The target is a carrier domain-containing protein from the Hyphomonadaceae, and the sequence used here may be a single domain of it. The site is a patch of helix and adjoining loop that mixes nonpolar and charged side chains.

Target sequence: MSAREDRLSDIRMIVAHAIGLTPADMADEVDLLTTFTADWREIGTAITRIEEKYRVSIPMDEVGKNPTILSIYRATTHHANWPE

Starting minibinder, 93 residues: MKVKFMEDGAIFVENPSEELKEFLIEVAKENEEARRKLKSGKNSLMAIVDDGKIEGVFVKDKKGVTFIDFSKYSKEEQKKILEKFKKIVEEDQ

In silico complex, binder last:
Amino acid sequence: MSAREDRLSDIRMIVAHAIGLTPADMADEVDLLTTFTADWREIGTAITRIEEKYRVSIPMDEVGKNPTILSIYRATTHHANWPE
Amino acid sequence: MKVKFMEDGAIFVENPSEELKEFLIEVAKENEEARRKLKSGKNSLMAIVDDGKIEGVFVKDKKGVTFIDFSKYSKEEQKKILEKFKKIVEEDQ
């Protein structure tokens, strides 16, 4: 897997575990709150864990009202200065 | 204090004023993690707004993010919390 695929897979795993699901059950482009019944506290937990793992700060205005694994990945990529 | 009104209706606040922090500490009563983060040095907020009601507020400091959940408040109380949140924010601008 490429470094991009590894990072996305890690973020998928962190998000899945924060909301009580397995990574295999996730879809990266769907709204976590409506599709997987995540609540806002679980989203905050996922963000905190991502920030700890990658030593980054993710402004909440970049996660948005409709958080997805992909939007969280994009915000993380931007603030970690990862290559696309 | 720096404020961004987002297209989806959310309100993002960097370095909230002491008045805003004191208000949020009051409405977050039993949420000790949120109260602790509001009292920390540098923090930011994101109010989640839907249909003229505030559903809650993310509070972020250097250690992470927590959420003040307002779902236990009635719809009318959520509207009043939003009105006061906006008043404090807008008076500082």

The binder lays its β-strands across this site, meeting the target's W40, G44, T48, E51, M60 and D61 in helices and its S57 and K65 in loops. All structures and changes in binding described here are computed predictions, unconfirmed by measurement. Each mutant is made from, and compared with, the best design so far, called the working design.

## Mutant 1: S17->D

The binder's S17 lies in a loop and has no lasting contact with the target. S17->D appears to impair predicted binding severely and is discarded. The mutant cannot be placed reliably on the target, and the contacts do not explain why.

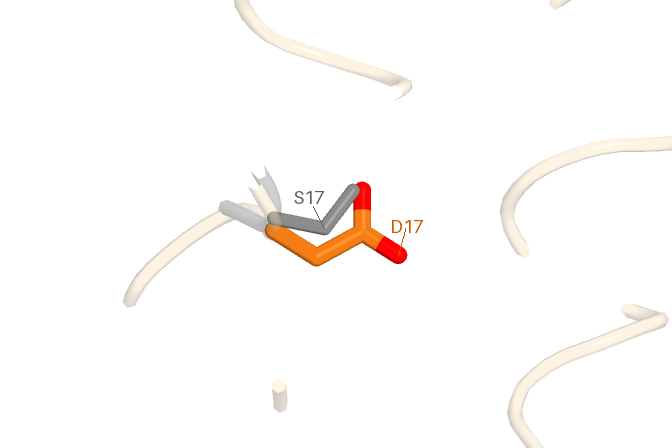
S17->D, with no target residue near enough to draw; close-ups show the old side chain in gray, the new one in orange and target residues in blue. The close-ups each come from a single predicted structure, whose polar contacts are dashed; a bond that most other predictions lack is treated as absent in the text.

## Mutant 2: F58->L

F58, on the binder's fourth strand, rests against the target's W40 and M60. Under F58->L, predicted affinity moves sharply upward, and this becomes the working design.

L58 keeps only the W40 contact. Nearby, binder K60 now reaches target I58 and binder V65 reaches target I47, although the salt bridge from binder D50 to target K65 is lost. The smaller side chain probably lets its neighbors settle closer to the target.

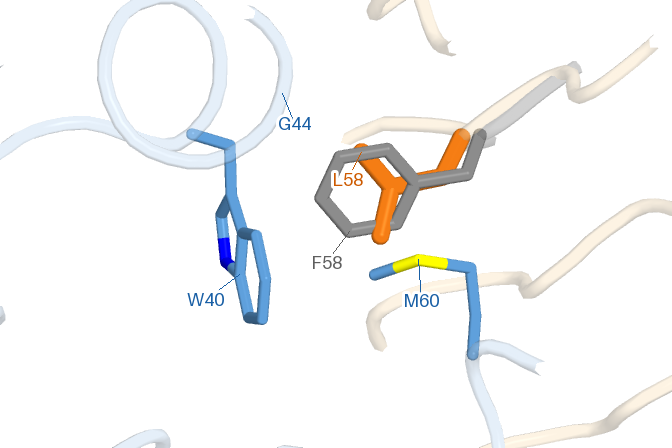
F58->L beside target W40, G44 and M60.

## Mutant 3: F12->R and K60->R

Binder F12, on the second strand, lies against target D61. Binder K60, on the fourth, forms a salt bridge with the target's E51, hydrogen-bonds to its S57 and touches its I58. The prediction classes this pair as strongly affinity-reducing, and neither swap is kept. No dependable model of the complex emerges, and the blame cannot be divided between the two arginines.

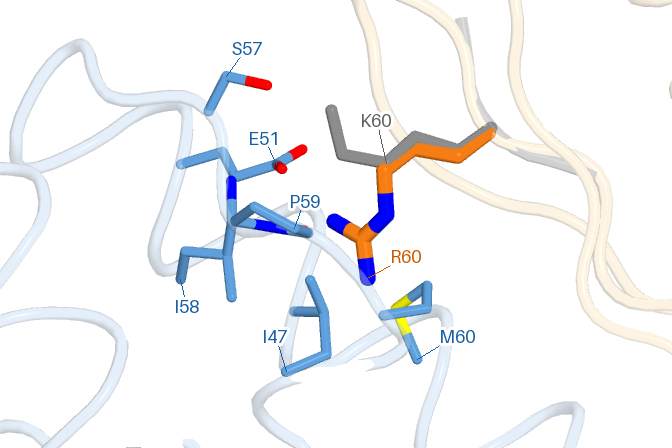
K60->R, overlaid on the earlier design's pose, with target I47, E51, S57, I58 and M60.

## Mutant 4: F12->N

Here the binder's ring against target D61 is replaced on its own. F12->N is a predicted loss for binding and is dropped. N12 still touches D61, but binder K60 loses target I58. A small polar amide may cover this surface less well than a broad ring.

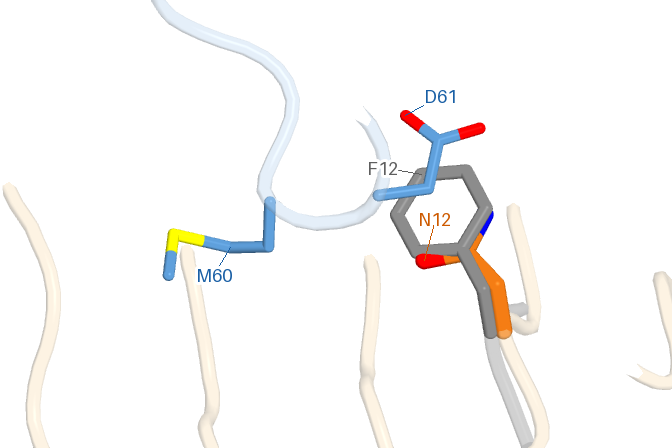
F12->N beside target M60 and D61.

## Mutant 5: L58->I

Binder L58, which leans on target W40, is exchanged for its isomer. L58->I, when placed in the working design, shifts modelled binding unfavorably, so leucine stays.

The isoleucine touches target W40 and M60, and binder K60 moves from target I58 to M60. Binder V65 loses both target I47 and its backbone hydrogen bond to target T48. Branching nearer the backbone seems to unseat the neighboring strand.

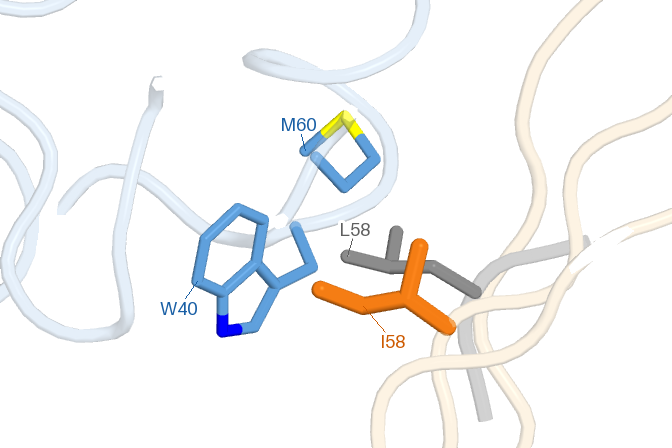
L58->I beside target W40 and M60.

## Mutant 6: L58->W

The same leucine facing target W40 now becomes tryptophan. If L58->W is tested, it is expected to come out far behind the working design, and it is set aside. The bound arrangement is uncertain, but the results with phenylalanine and tryptophan both suggest too little room for an aromatic ring.

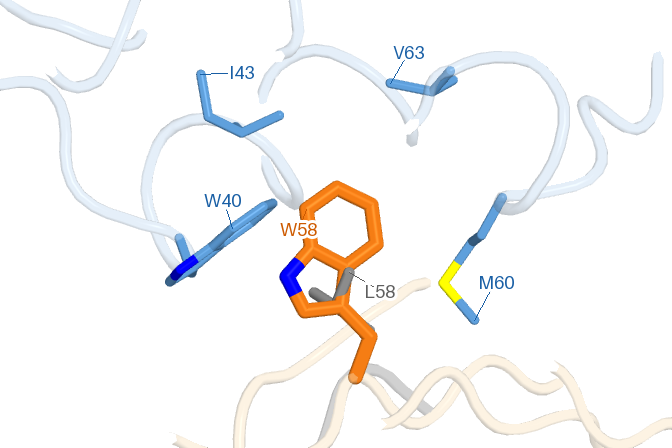
L58->W among target W40, I43, M60 and V63.

## Mutant 7: V65->A

V65, on the binder's fifth strand, nestles against target G44, I47 and M60, while its backbone hydrogen-bonds to target T48. V65->A appears to weaken computed binding greatly, and valine is retained.

Alanine keeps only the G44 contact. Binder L58 and K60 pick up target M60, and K60 lets go of target S57 and I58. A glycine leaves a hollow on a helix surface, and alanine is probably too short to fill this one.

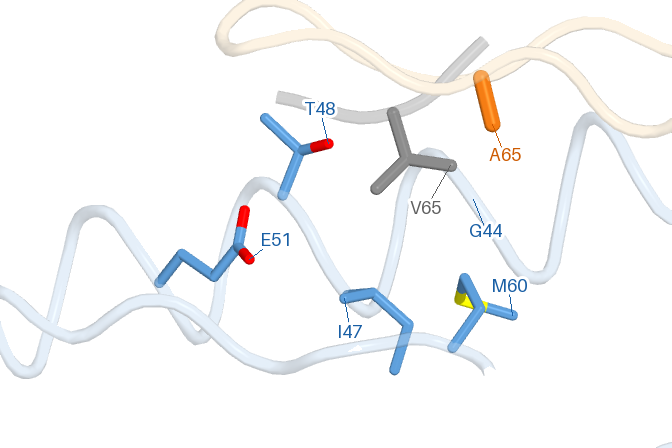
V65->A with target G44, I47, T48 and M60.

## Mutant 8: I48->L and F67->Y

Binder I48, on the third strand, and F67, on the fifth, both press on target W40. Under these swaps, predicted affinity hardly moves, and the working design is unchanged. Both new residues still meet W40, and L48 also reaches target K65. Each swap preserves its side chain's character, aliphatic or aromatic, which may be why the pair is tolerated.

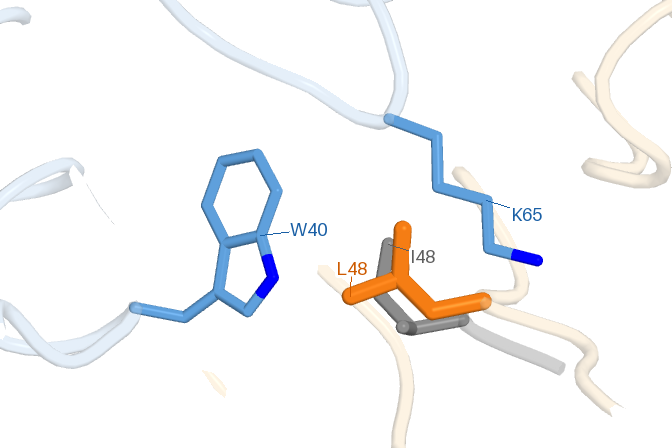
I48->L with target W40 and K65.

## Mutant 9: V49->T and K60->R

The backbone of binder V49, on the third strand, hydrogen-bonds to target K65, while binder K60 engages target E51, S57 and I58. The mutant is computed to be strongly affinity-reducing and goes no further.

T49 keeps the backbone bond. R60 keeps the E51 salt bridge, but now bonds to the backbone of target I58 and lies against target M60. Binder I48 loses target W40, and binder V65 loses target I47 and T48. The bulky arginine may displace the sheet, although it is never tried alone.

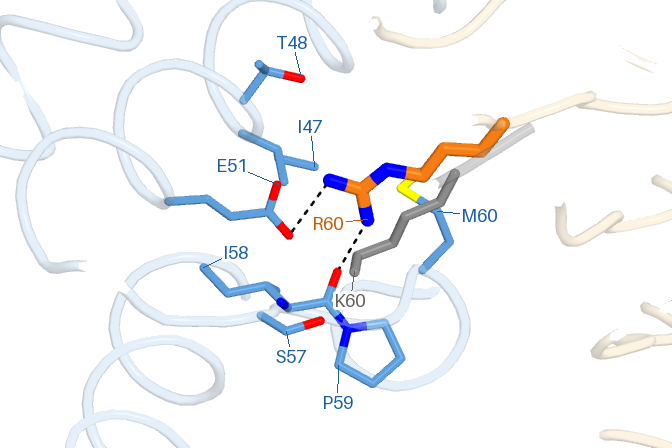
K60->R with target T48, E51, S57, I58 and M60.

## Mutant 10: F12->M

Binder F12, against target D61, gives way to a flexible nonpolar chain. F12->M is a loss for modelled binding and is not adopted.

M12 touches target M60 as well as D61. Binder L58 and K60 also gain target M60, while binder V65 loses it and K60 loses target I58. Since asparagine and methionine both fall short, a flat ring probably matters more here than nonpolar character alone.

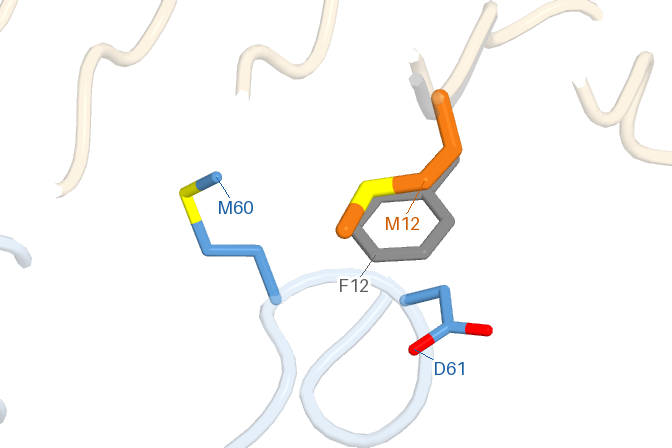
F12->M beside target M60 and D61.

## Mutant 11: L58->F and V65->I

Binder L58 touches target W40, and binder V65 sits against target G44, I47 and M60. Both swaps add bulk. Placed in the working design, they shift predicted binding very unfavorably and are discarded.

No trustworthy complex is obtained. Crowding is plausible, but restoring F58 undoes a large earlier gain, so the effect of V65->I itself is unknown.

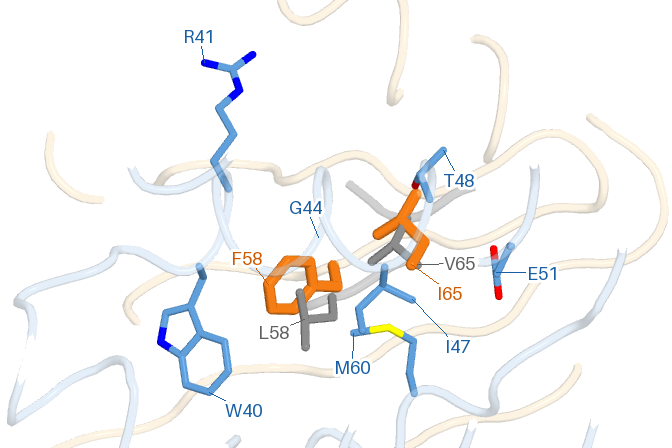
L58->F and V65->I with target W40, G44, I47, T48 and M60.

## Mutant 12: K86->L

K86, in the binder's third helix, makes no persistent contact with the target. If K86->L is tested, it is expected to come out ahead of the working design, and the swap is carried forward. L86 makes no such contact either, so the interface does not account for the gain. An effect on the binder's own fold is possible.

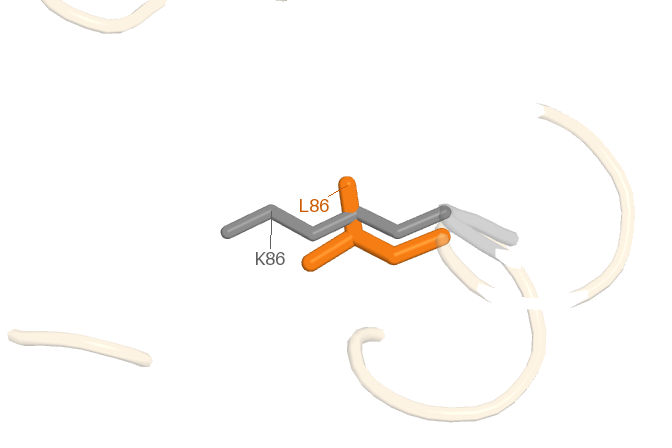
K86->L, with no target residue close enough to draw.

## Mutant 13: F67->T

The ring of binder F67 lies against target W40. F67->T appears to impair predicted binding badly, so phenylalanine remains.

T67 touches target R41 instead of W40. Binder L58 and K60 gain target M60, while K60 loses target I58 and binder V65 loses target I47. A small polar residue probably cannot cover the tryptophan, and the fit suffers along the sheet.

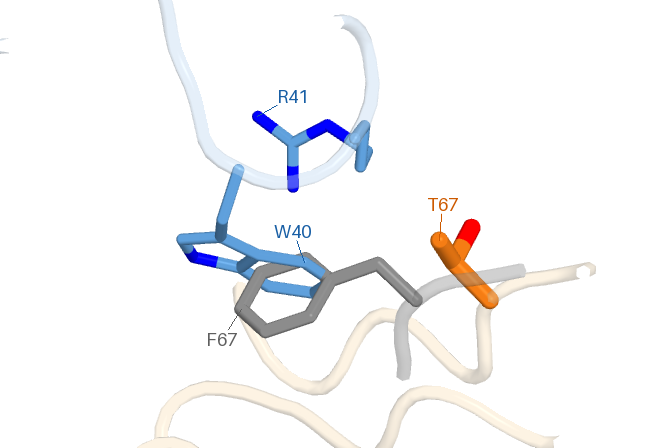
F67->T beside target W40 and R41.

## Mutant 14: F12->Y and K60->H

Binder F12 rests on target D61, and binder K60 pairs with target E51 while contacting target S57 and I58. Together the swaps are a predicted gain for binding, and both enter the working design.

Y12 keeps a ring against D61. H60 hydrogen-bonds to E51 and fits against both E51 and I58, without the salt bridge or the S57 bond. Close packing by the compact imidazole may make up for the lost ion pair, but neither swap can be credited separately.

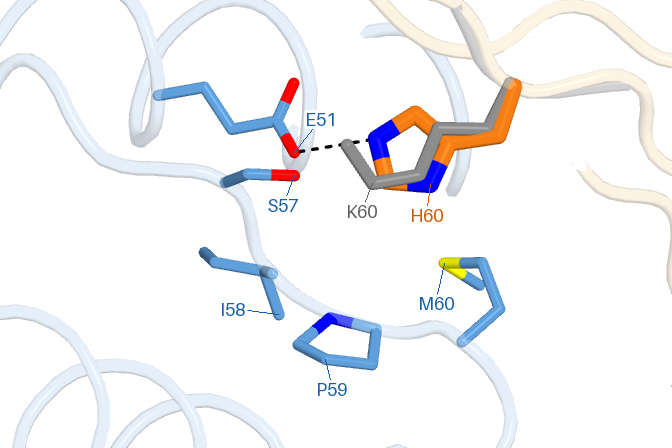
K60->H with target E51, S57, I58, P59 and M60.

## Mutant 15: K4->V and F67->M

K4, on the binder's first strand, forms a salt bridge with target D61, and binder F67 covers target W40. Under these swaps, computed affinity moves steeply downward, and neither is kept. The mutant has no well-defined position on the target. Removing the charge, the ring or both could be responsible.

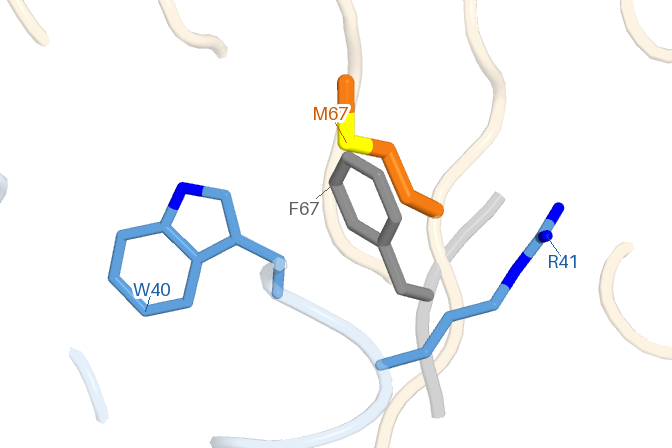
F67->M beside target W40 and R41.

## Mutant 16: V49->L and F67->L

Binder V49 bonds through its backbone to target K65, and binder F67 meets target W40. The prediction classes this mutant as strongly affinity-reducing, and the working design stands.

L49 keeps the backbone bond, and L67 touches target W40 and R41. Binder M46 gains W40 and binder D69 pairs with R41, but the salt bridge from binder D50 to target K65, present again in the working design, is lost. The new contacts may not compensate for the missing ring, though V49->L could share the blame.

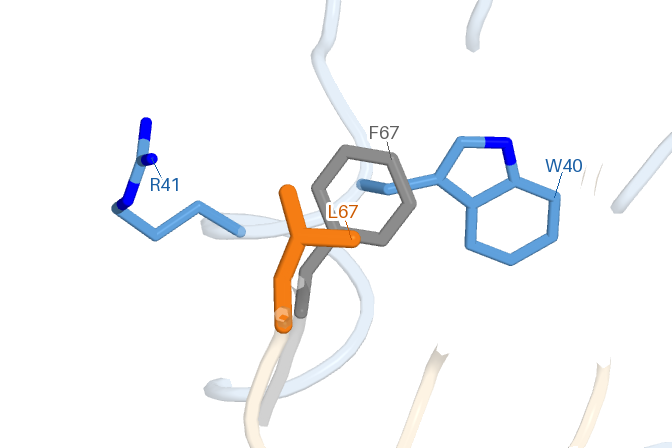
F67->L beside target W40 and R41.

## The resulting design

The best design overall is mutant 14, which carries F12->Y, F58->L, K60->H and K86->L. It is predicted to bind far better than the start, and its interface is modelled with confidence.

Final sequence: MKVKFMEDGAIYVENPSEELKEFLIEVAKENEEARRKLKSGKNSLMAIVDDGKIEGVLVHDKKGVTFIDFSKYSKEEQKKILEKFLKIVEEDQ

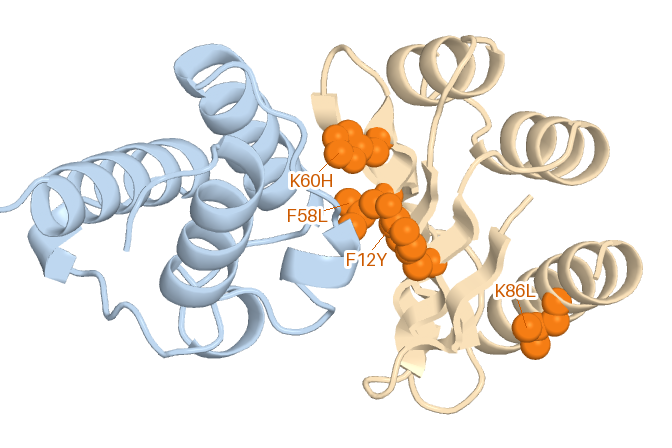
The whole final complex, with the target in pale blue, the binder in pale orange and side chains that differ from the start as orange spheres.

The predictions favor a closely fitted nonpolar center, with binder I48, L58 and F67 around target W40, and binder V65 over target G44, I47 and M60. Binder position 58 does best with leucine, 65 with valine, and 67 with an aromatic ring.

Around that center, binder K4, M6 and an aromatic residue at 12 meet target D61, and binder M46 touches target M60 and G64. Binder H60, favored together with Y12, meets target E51 and I58. Binder D8, D50 and the backbone of V49 hold target K65, while the backbone of binder V65 bonds to target T48.

On the binder, the predictions argue against aromatic rings or isoleucine at 58, alanine at 65, aspartate at 17 and loss of the ring at 12 or 67. Arginine at 60 is suspect, on the evidence of paired swaps only. Extra contacts with target M60 or R41 are no sign of improvement when the existing fit is disturbed to make them.